Minibinder design against a Uma2 family endonuclease

Target, a Uma2 family endonuclease from Verrucomicrobiota (possibly one domain of it): MVTETLEKPLSYEEERGKPMPSENHAAIQINLGVEFARHREFRTYSELTLEFEGKTYTPDLSVYPRKALDLRHDQIRRTDPPLLVVEIFSPRQGYQDVMEKVDVYFRNGVKSCWIVSPPIHTITILGADGREEHHHSGVAKDPVTGLTADLEAVFS

Starting binder, 71 residues: MKVPFQIAREIIEEGRARGFKVDIVFLDYDDPEVDVVDAETGEPDEAVTEEFRRKFVAGLEEYRRERAARQ

The site spanned a target helix bearing Y95, Q96 and M99, strands bearing T124, L126, E132 and H134, and nearby loops. The binder's first helix lay across the target helix and strands, while its first strand ran alongside target residues 92 to 96. The following binder loop reached target P119 and I120, and the binder's second helix met target T122 and H136.

All structures and binding effects here were computed, and would need experiments to confirm them. Each step was made on and compared with the reference, the best design up to that point, initially the starting binder.

Step 1. The binder received D23->Y and F26->L. D23 had hydrogen-bonded to the backbone of target Q96, and F26 had rested against target Y95, P119 and I120. Predicted affinity fell sharply, and the reference was kept. The variant could not be placed reliably. A bulky tyrosine may have been unable to replace aspartate's backbone bond, though the two changes were not separated.

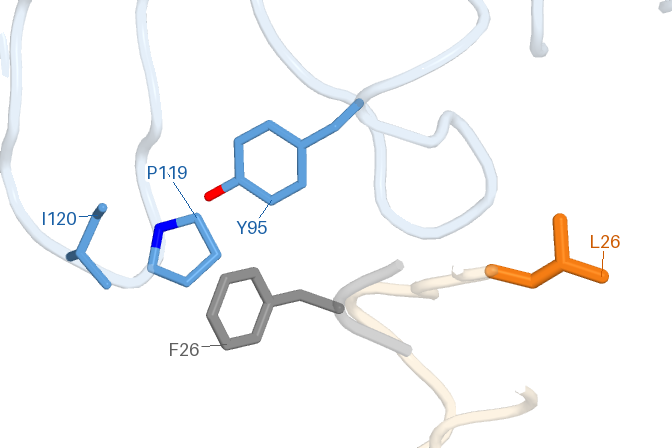
Binder F26->L, with the variant overlaid on the earlier pose, showing the old side chain in gray, the new in orange, and target Y95, P119 and I120 in blue. The close-ups each come from a single predicted structure, whose polar contacts are dashed; the text follows the consensus of the predictions, so the two can differ.

Step 2. D23->A removed the binder carboxylate that bonded to target Q96, and F56->V shrank a second-helix residue that had only grazed target Y95. The modelled interface deteriorated, so neither was retained. No dependable pose emerged. Alanine's side chain cannot accept a hydrogen bond, and valine might also have loosened the binder's own packing.

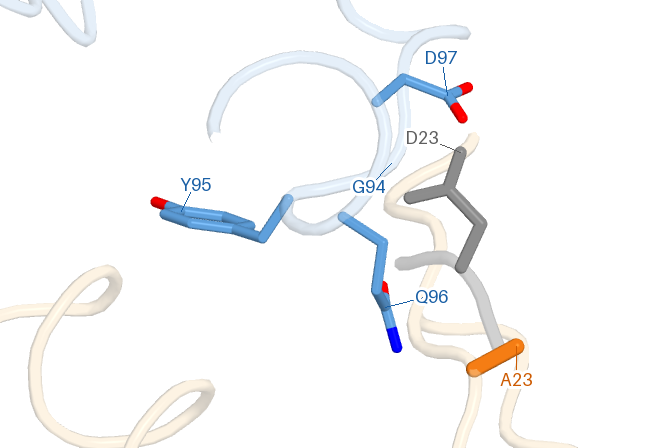
Binder D23->A beside target G94, Y95, Q96 and D97.

Step 3. V3->T altered a binder loop residue lying against target H134 and H136, while D23->V replaced the partner of the target Q96 backbone. The pair was predicted to impair binding severely and was dropped. Its placement was uncertain. Threonine nearly preserves valine's shape, making the lost aspartate the likelier cause, although added polarity at position 3 could have contributed.

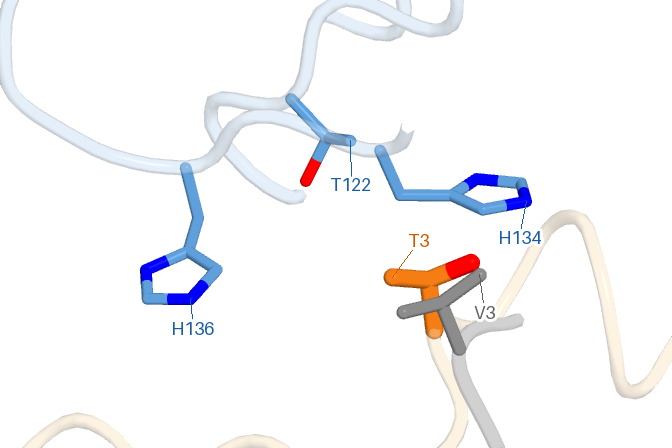
Binder V3->T with target T122, H134 and H136.

Step 4. F26->S exchanged the binder ring that contacted target Y95, P119 and I120 for a small hydroxyl group. Predicted affinity was about the same, and the reference stood. The pose shifted, leaving S26 just brushing target P91, Q93 and G94. Binder M1, V3 and R9 gained contacts with target H136, T122 and Y95 respectively, while binder R9 and I12 left target M99, and I12 also left target Q96. The repositioning may have compensated for the missing ring.

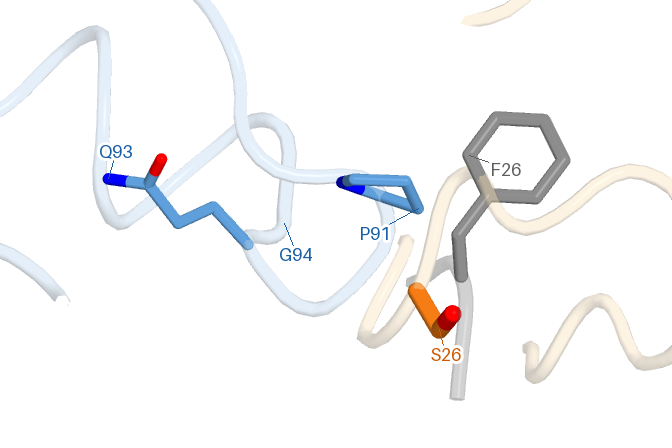
Binder F26->S near target P91, Q93 and G94, with the old binder overlaid on the new pose.

Step 5. D23->L and I24->L changed neighbours in the binder's first strand. D23 had bonded to target Q96, and I24 had both leaned on target Y95 and shared a backbone-to-backbone hydrogen bond with it. Predicted affinity fell, and the changes were discarded. There was no trustworthy pose to inspect. Leucine offers no side-chain acceptor at 23 and favors strands less than isoleucine at 24, so either could have mattered.

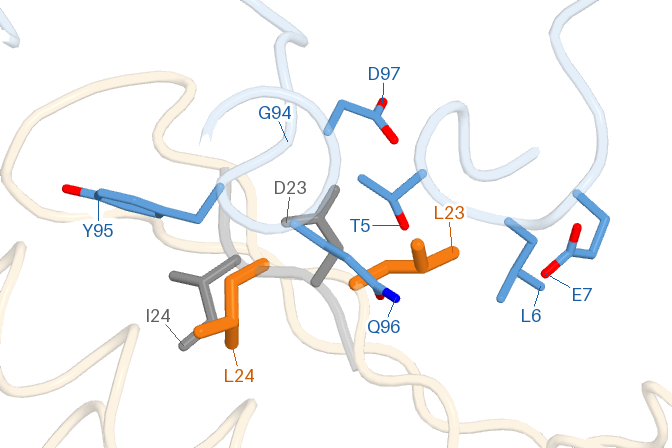
Binder I24->L and D23->L with target T5, L6, E7, G94, Y95, Q96 and D97.

Step 6. L60->D put a charge in the binder's second helix, where leucine had made only glancing contact with target I120. The modelled interface deteriorated, and L60 stayed. The variant had no well-defined placement. So slight a contact hardly explained the result; aspartate, a poor helix former, may instead have disturbed the binder's fold.

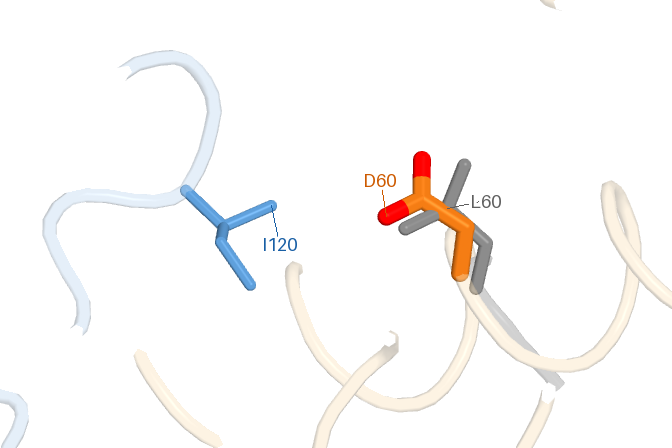
Binder L60->D beside target I120.

Step 7. I12->R was combined with D23->S. Binder I12 had sat against target Y95, Q96 and M99, and D23 had bonded to that same Q96. The result was a large fall in predicted affinity, and both were rejected. New contacts could not be assigned with confidence. Arginine plausibly suited the largely nonpolar patch poorly, and serine may have been too short to stand in for aspartate.

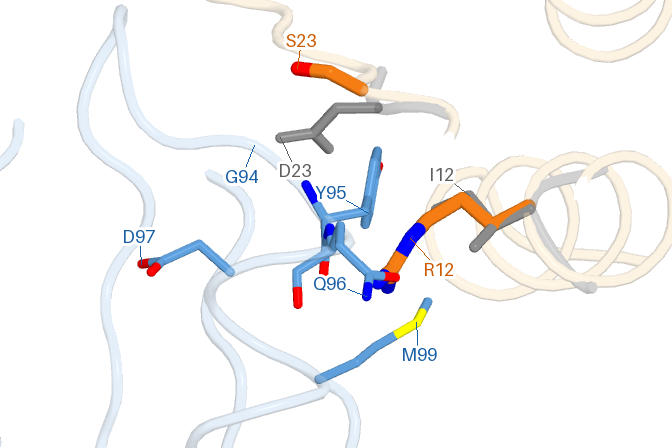
Binder I12->R and D23->S with target G94, Y95, Q96, D97 and M99, the variant overlaid on the earlier pose.

Step 8. P4->T replaced a proline in the binder's first helix that had touched target I120. The modelled interface was about as good as before, and the change was not carried forward. T4 still met target I120, and both contacted and hydrogen-bonded to target Y95. Binder M1 and L27 gained contacts with target H136 and P91 respectively, but binder F26 lost target Y95. Gains and losses apparently cancelled.

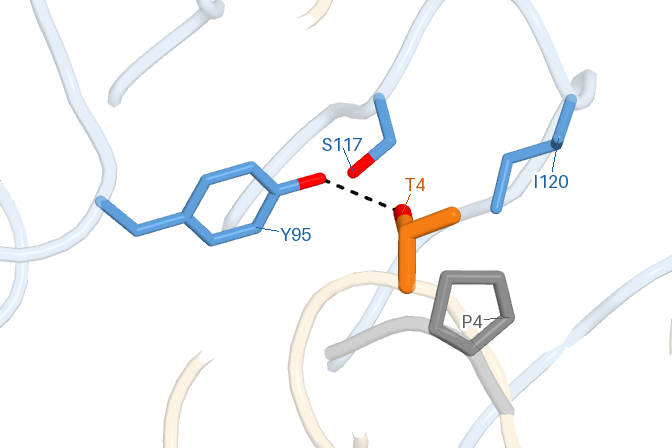
Binder P4->T with target Y95, S117 and I120.

Step 9. V25->N introduced an amide where the binder strand had lain against target R92 and Q93. This was predicted to impair binding, so valine remained. The pose was unresolved. Valine's branched, nonpolar side chain probably supported both the strand's shape and its fit against the target loop, roles that suit asparagine less well.

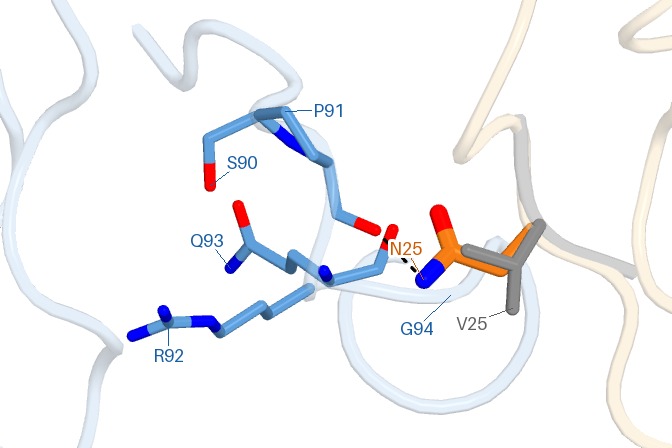
Binder V25->N with target S90, P91, R92, Q93 and G94.

Step 10. The binder loop received F26->M and L27->K. F26 had contacted target Y95, P119 and I120, whereas L27 had scarcely reached target P91. Predicted affinity rose, and this became the reference. M26 lay against target Y95 and P119, and K27 remained marginal at target P91. Binder Y29 lost target P119, and binder Y63 lost its hydrogen bond to target T122. These contacts did not explain the gain; methionine's flexibility or lysine's compatibility with water may have helped.

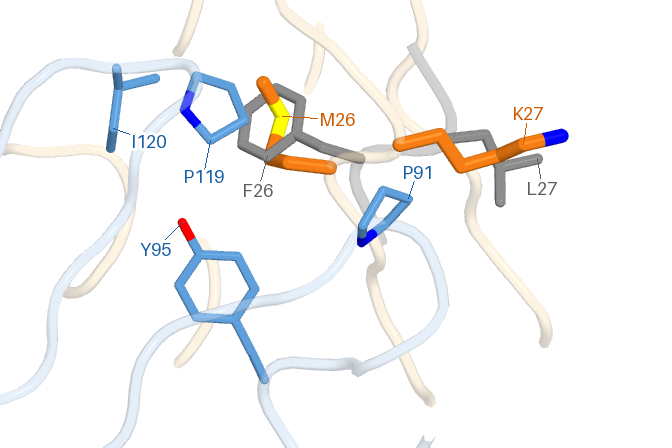
Binder F26->M and L27->K with target P91, Y95, P119 and I120.

Step 11. F5->Y and Q6->R were made in the binder's first helix. In the reference, F5 had contacted target Y95, M99 and L126, and Q6 had touched target H134. The modelled interface improved, and both changes were adopted. Y5 kept the ring's partners, while R6 formed a salt bridge with target E132. Binder R9 moved its salt bridge from target E132 to D103, and binder R16 gained one with target E100. Binder Y29 also reached target I120, although binder Y63 let go of target H136. Better pairing of arginines with the target's acidic residues was a plausible reason, but neither change was tested alone.

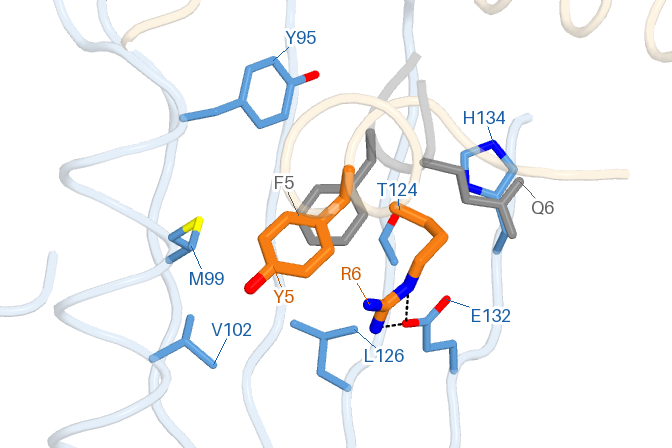
Binder F5->Y and Q6->R with target Y95, M99, V102, T124, L126, E132 and H134.

Step 12. Y29->F removed the hydroxyl from a binder loop ring resting on target I120. It was predicted to improve binding and entered the reference. F29 touched the same target residue, so the contacts offered no clear explanation. A wholly nonpolar ring may have been easier to shield from water beside isoleucine.

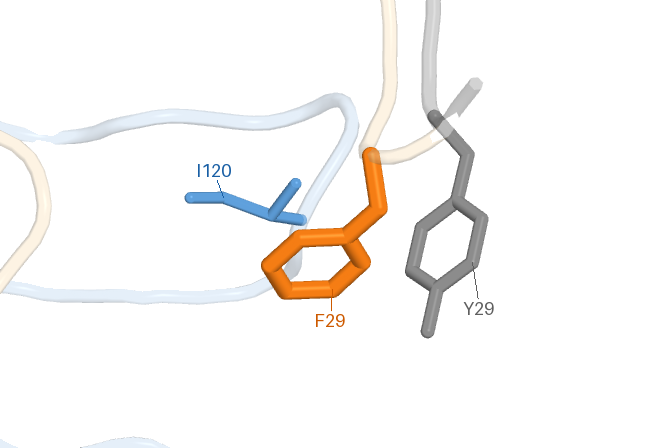
Binder Y29->F beside target I120, with the old binder overlaid on the new pose.

Step 13. D23->L and D28->R replaced two binder aspartates. By now D23 lay against target G94 and Q96 and hydrogen-bonded to the backbone of target Y95 and Q96; D28 only skimmed target P119 and I120. Predicted affinity fell, leaving the reference in place. L23 touched target Q96 without the hydrogen bonds, and R28 grazed target P119. Losing the backbone bonds seemed the likeliest cause, though the charge reversal at 28 could have contributed.

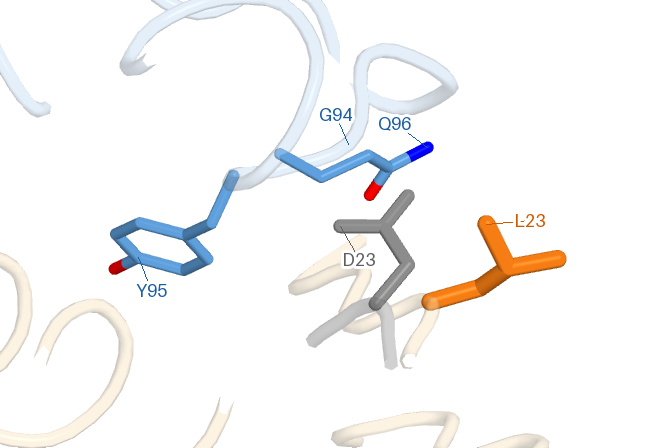
Binder D23->L with target G94, Y95 and Q96.

Step 14. R6->F replaced the binder arginine salt-bridged to target E132, and F56->E replaced a binder ring with no consistent target contact. The modelled interface deteriorated greatly, and the pair was set aside. F6 lay against target L126 and E132 with no salt bridge, while E56 found no steady partner. The cost may have come from the lost charge pair, from glutamate upsetting the binder's internal packing, or both.

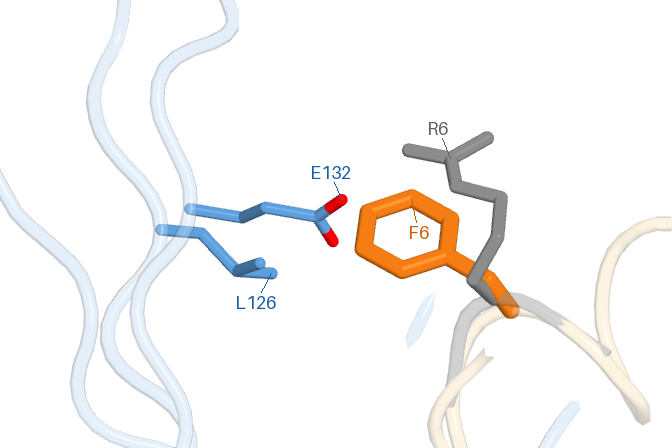
Binder R6->F with target L126 and E132.

Step 15. D23->H was paired with F56->M. Binder D23 had held the backbone of target Y95 and Q96, while F56 had no lasting contact with the target. Together they were predicted to impair binding and were not kept. H23 touched and hydrogen-bonded to target Q96, and binder I24 gained a backbone hydrogen bond to that residue. These apparently did not make up for aspartate's bonds, although an effect of M56 could not be excluded.

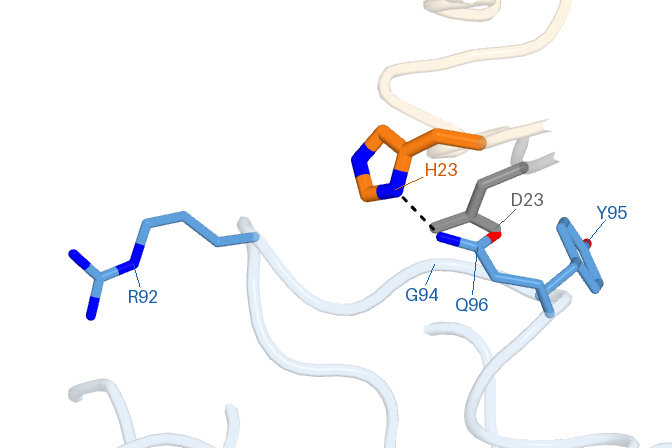
Binder D23->H with target R92, G94, Y95 and Q96.

Step 16. P4->K and F29->W enlarged two binder residues that had both rested on target I120. Predicted affinity fell steeply, and the reference was unchanged. No reliable arrangement was found. Lysine may have brought charge too near a nonpolar patch, or tryptophan may have crowded it.

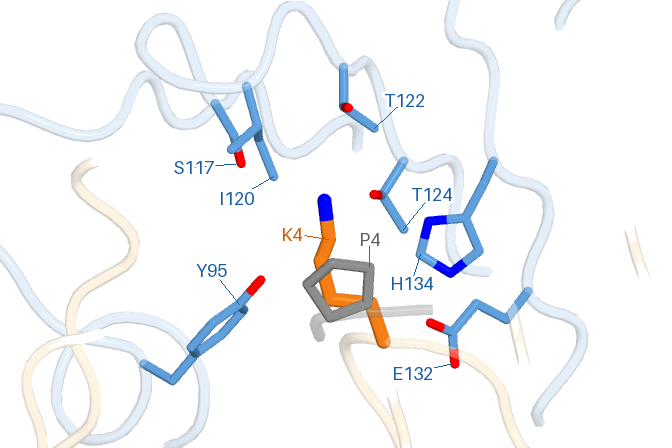
Binder P4->K with target Y95, S117, I120, T122, T124, E132 and H134.

Step 17. A8->D placed a carboxylate in the binder's first helix, where a methyl group had met target Y95. The modelled interface deteriorated severely, so alanine was retained. The variant's position was uncertain, but the likely problem was a larger, charged group pressed against the aromatic ring with little access to water.

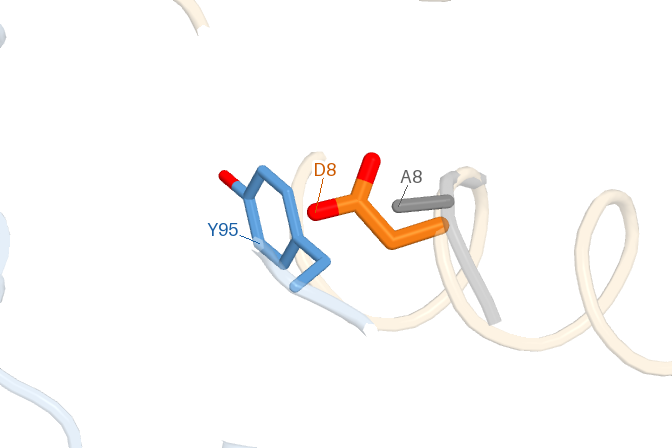
Binder A8->D beside target Y95, with the variant overlaid on the earlier pose.

The best design was the reference established in step 12, carrying F5->Y, Q6->R, F26->M, L27->K and Y29->F. Its interface was modelled with confidence, and its predicted binding was far better than that of the starting binder.

Final binder: MKVPYRIAREIIEEGRARGFKVDIVMKDFDDPEVDVVDAETGEPDEAVTEEFRRKFVAGLEEYRRERAARQ

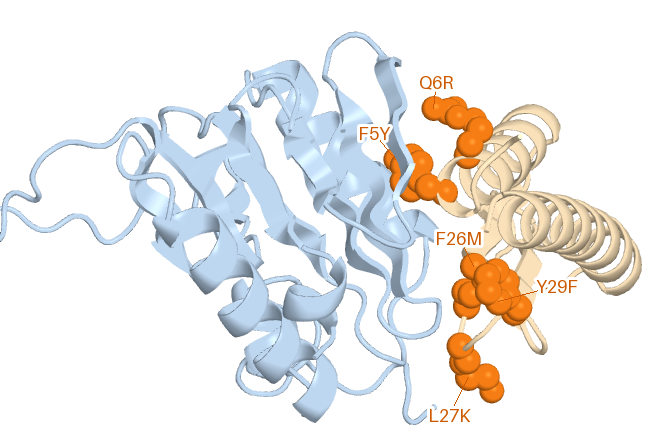
The whole final complex, with the target pale blue, the binder pale orange, and side chains that differ from the start as orange spheres.

Overall, the predictions favored a largely nonpolar binder surface around target Y95 and M99: an aromatic ring at 5, a small alanine at 8, and aliphatic side chains at 12 and 24. Beside target I120, they preferred phenylalanine to tyrosine at binder position 29 and accepted proline or threonine at 4. Position 26 did not need a ring, since serine was tolerated and methionine belonged to an improving pair.

Among polar contacts, they favored binder D23 and the I24 backbone bonding to the target backbone at Y95 and Q96, with valine alongside at 25. Every design that replaced D23 fared worse, although each also carried another change. The favored first helix presented arginines at 6, 9 and 16 to target E132, D103 and E100 respectively.

The clearest changes to avoid, on these predictions, were aspartate at binder positions 8 or 60 and asparagine at 25. Paired changes gave less certain warnings against positive charge at 4 or 12, tryptophan at 29, giving up the R6 salt bridge, and replacing F56, which may have supported the binder's own fold.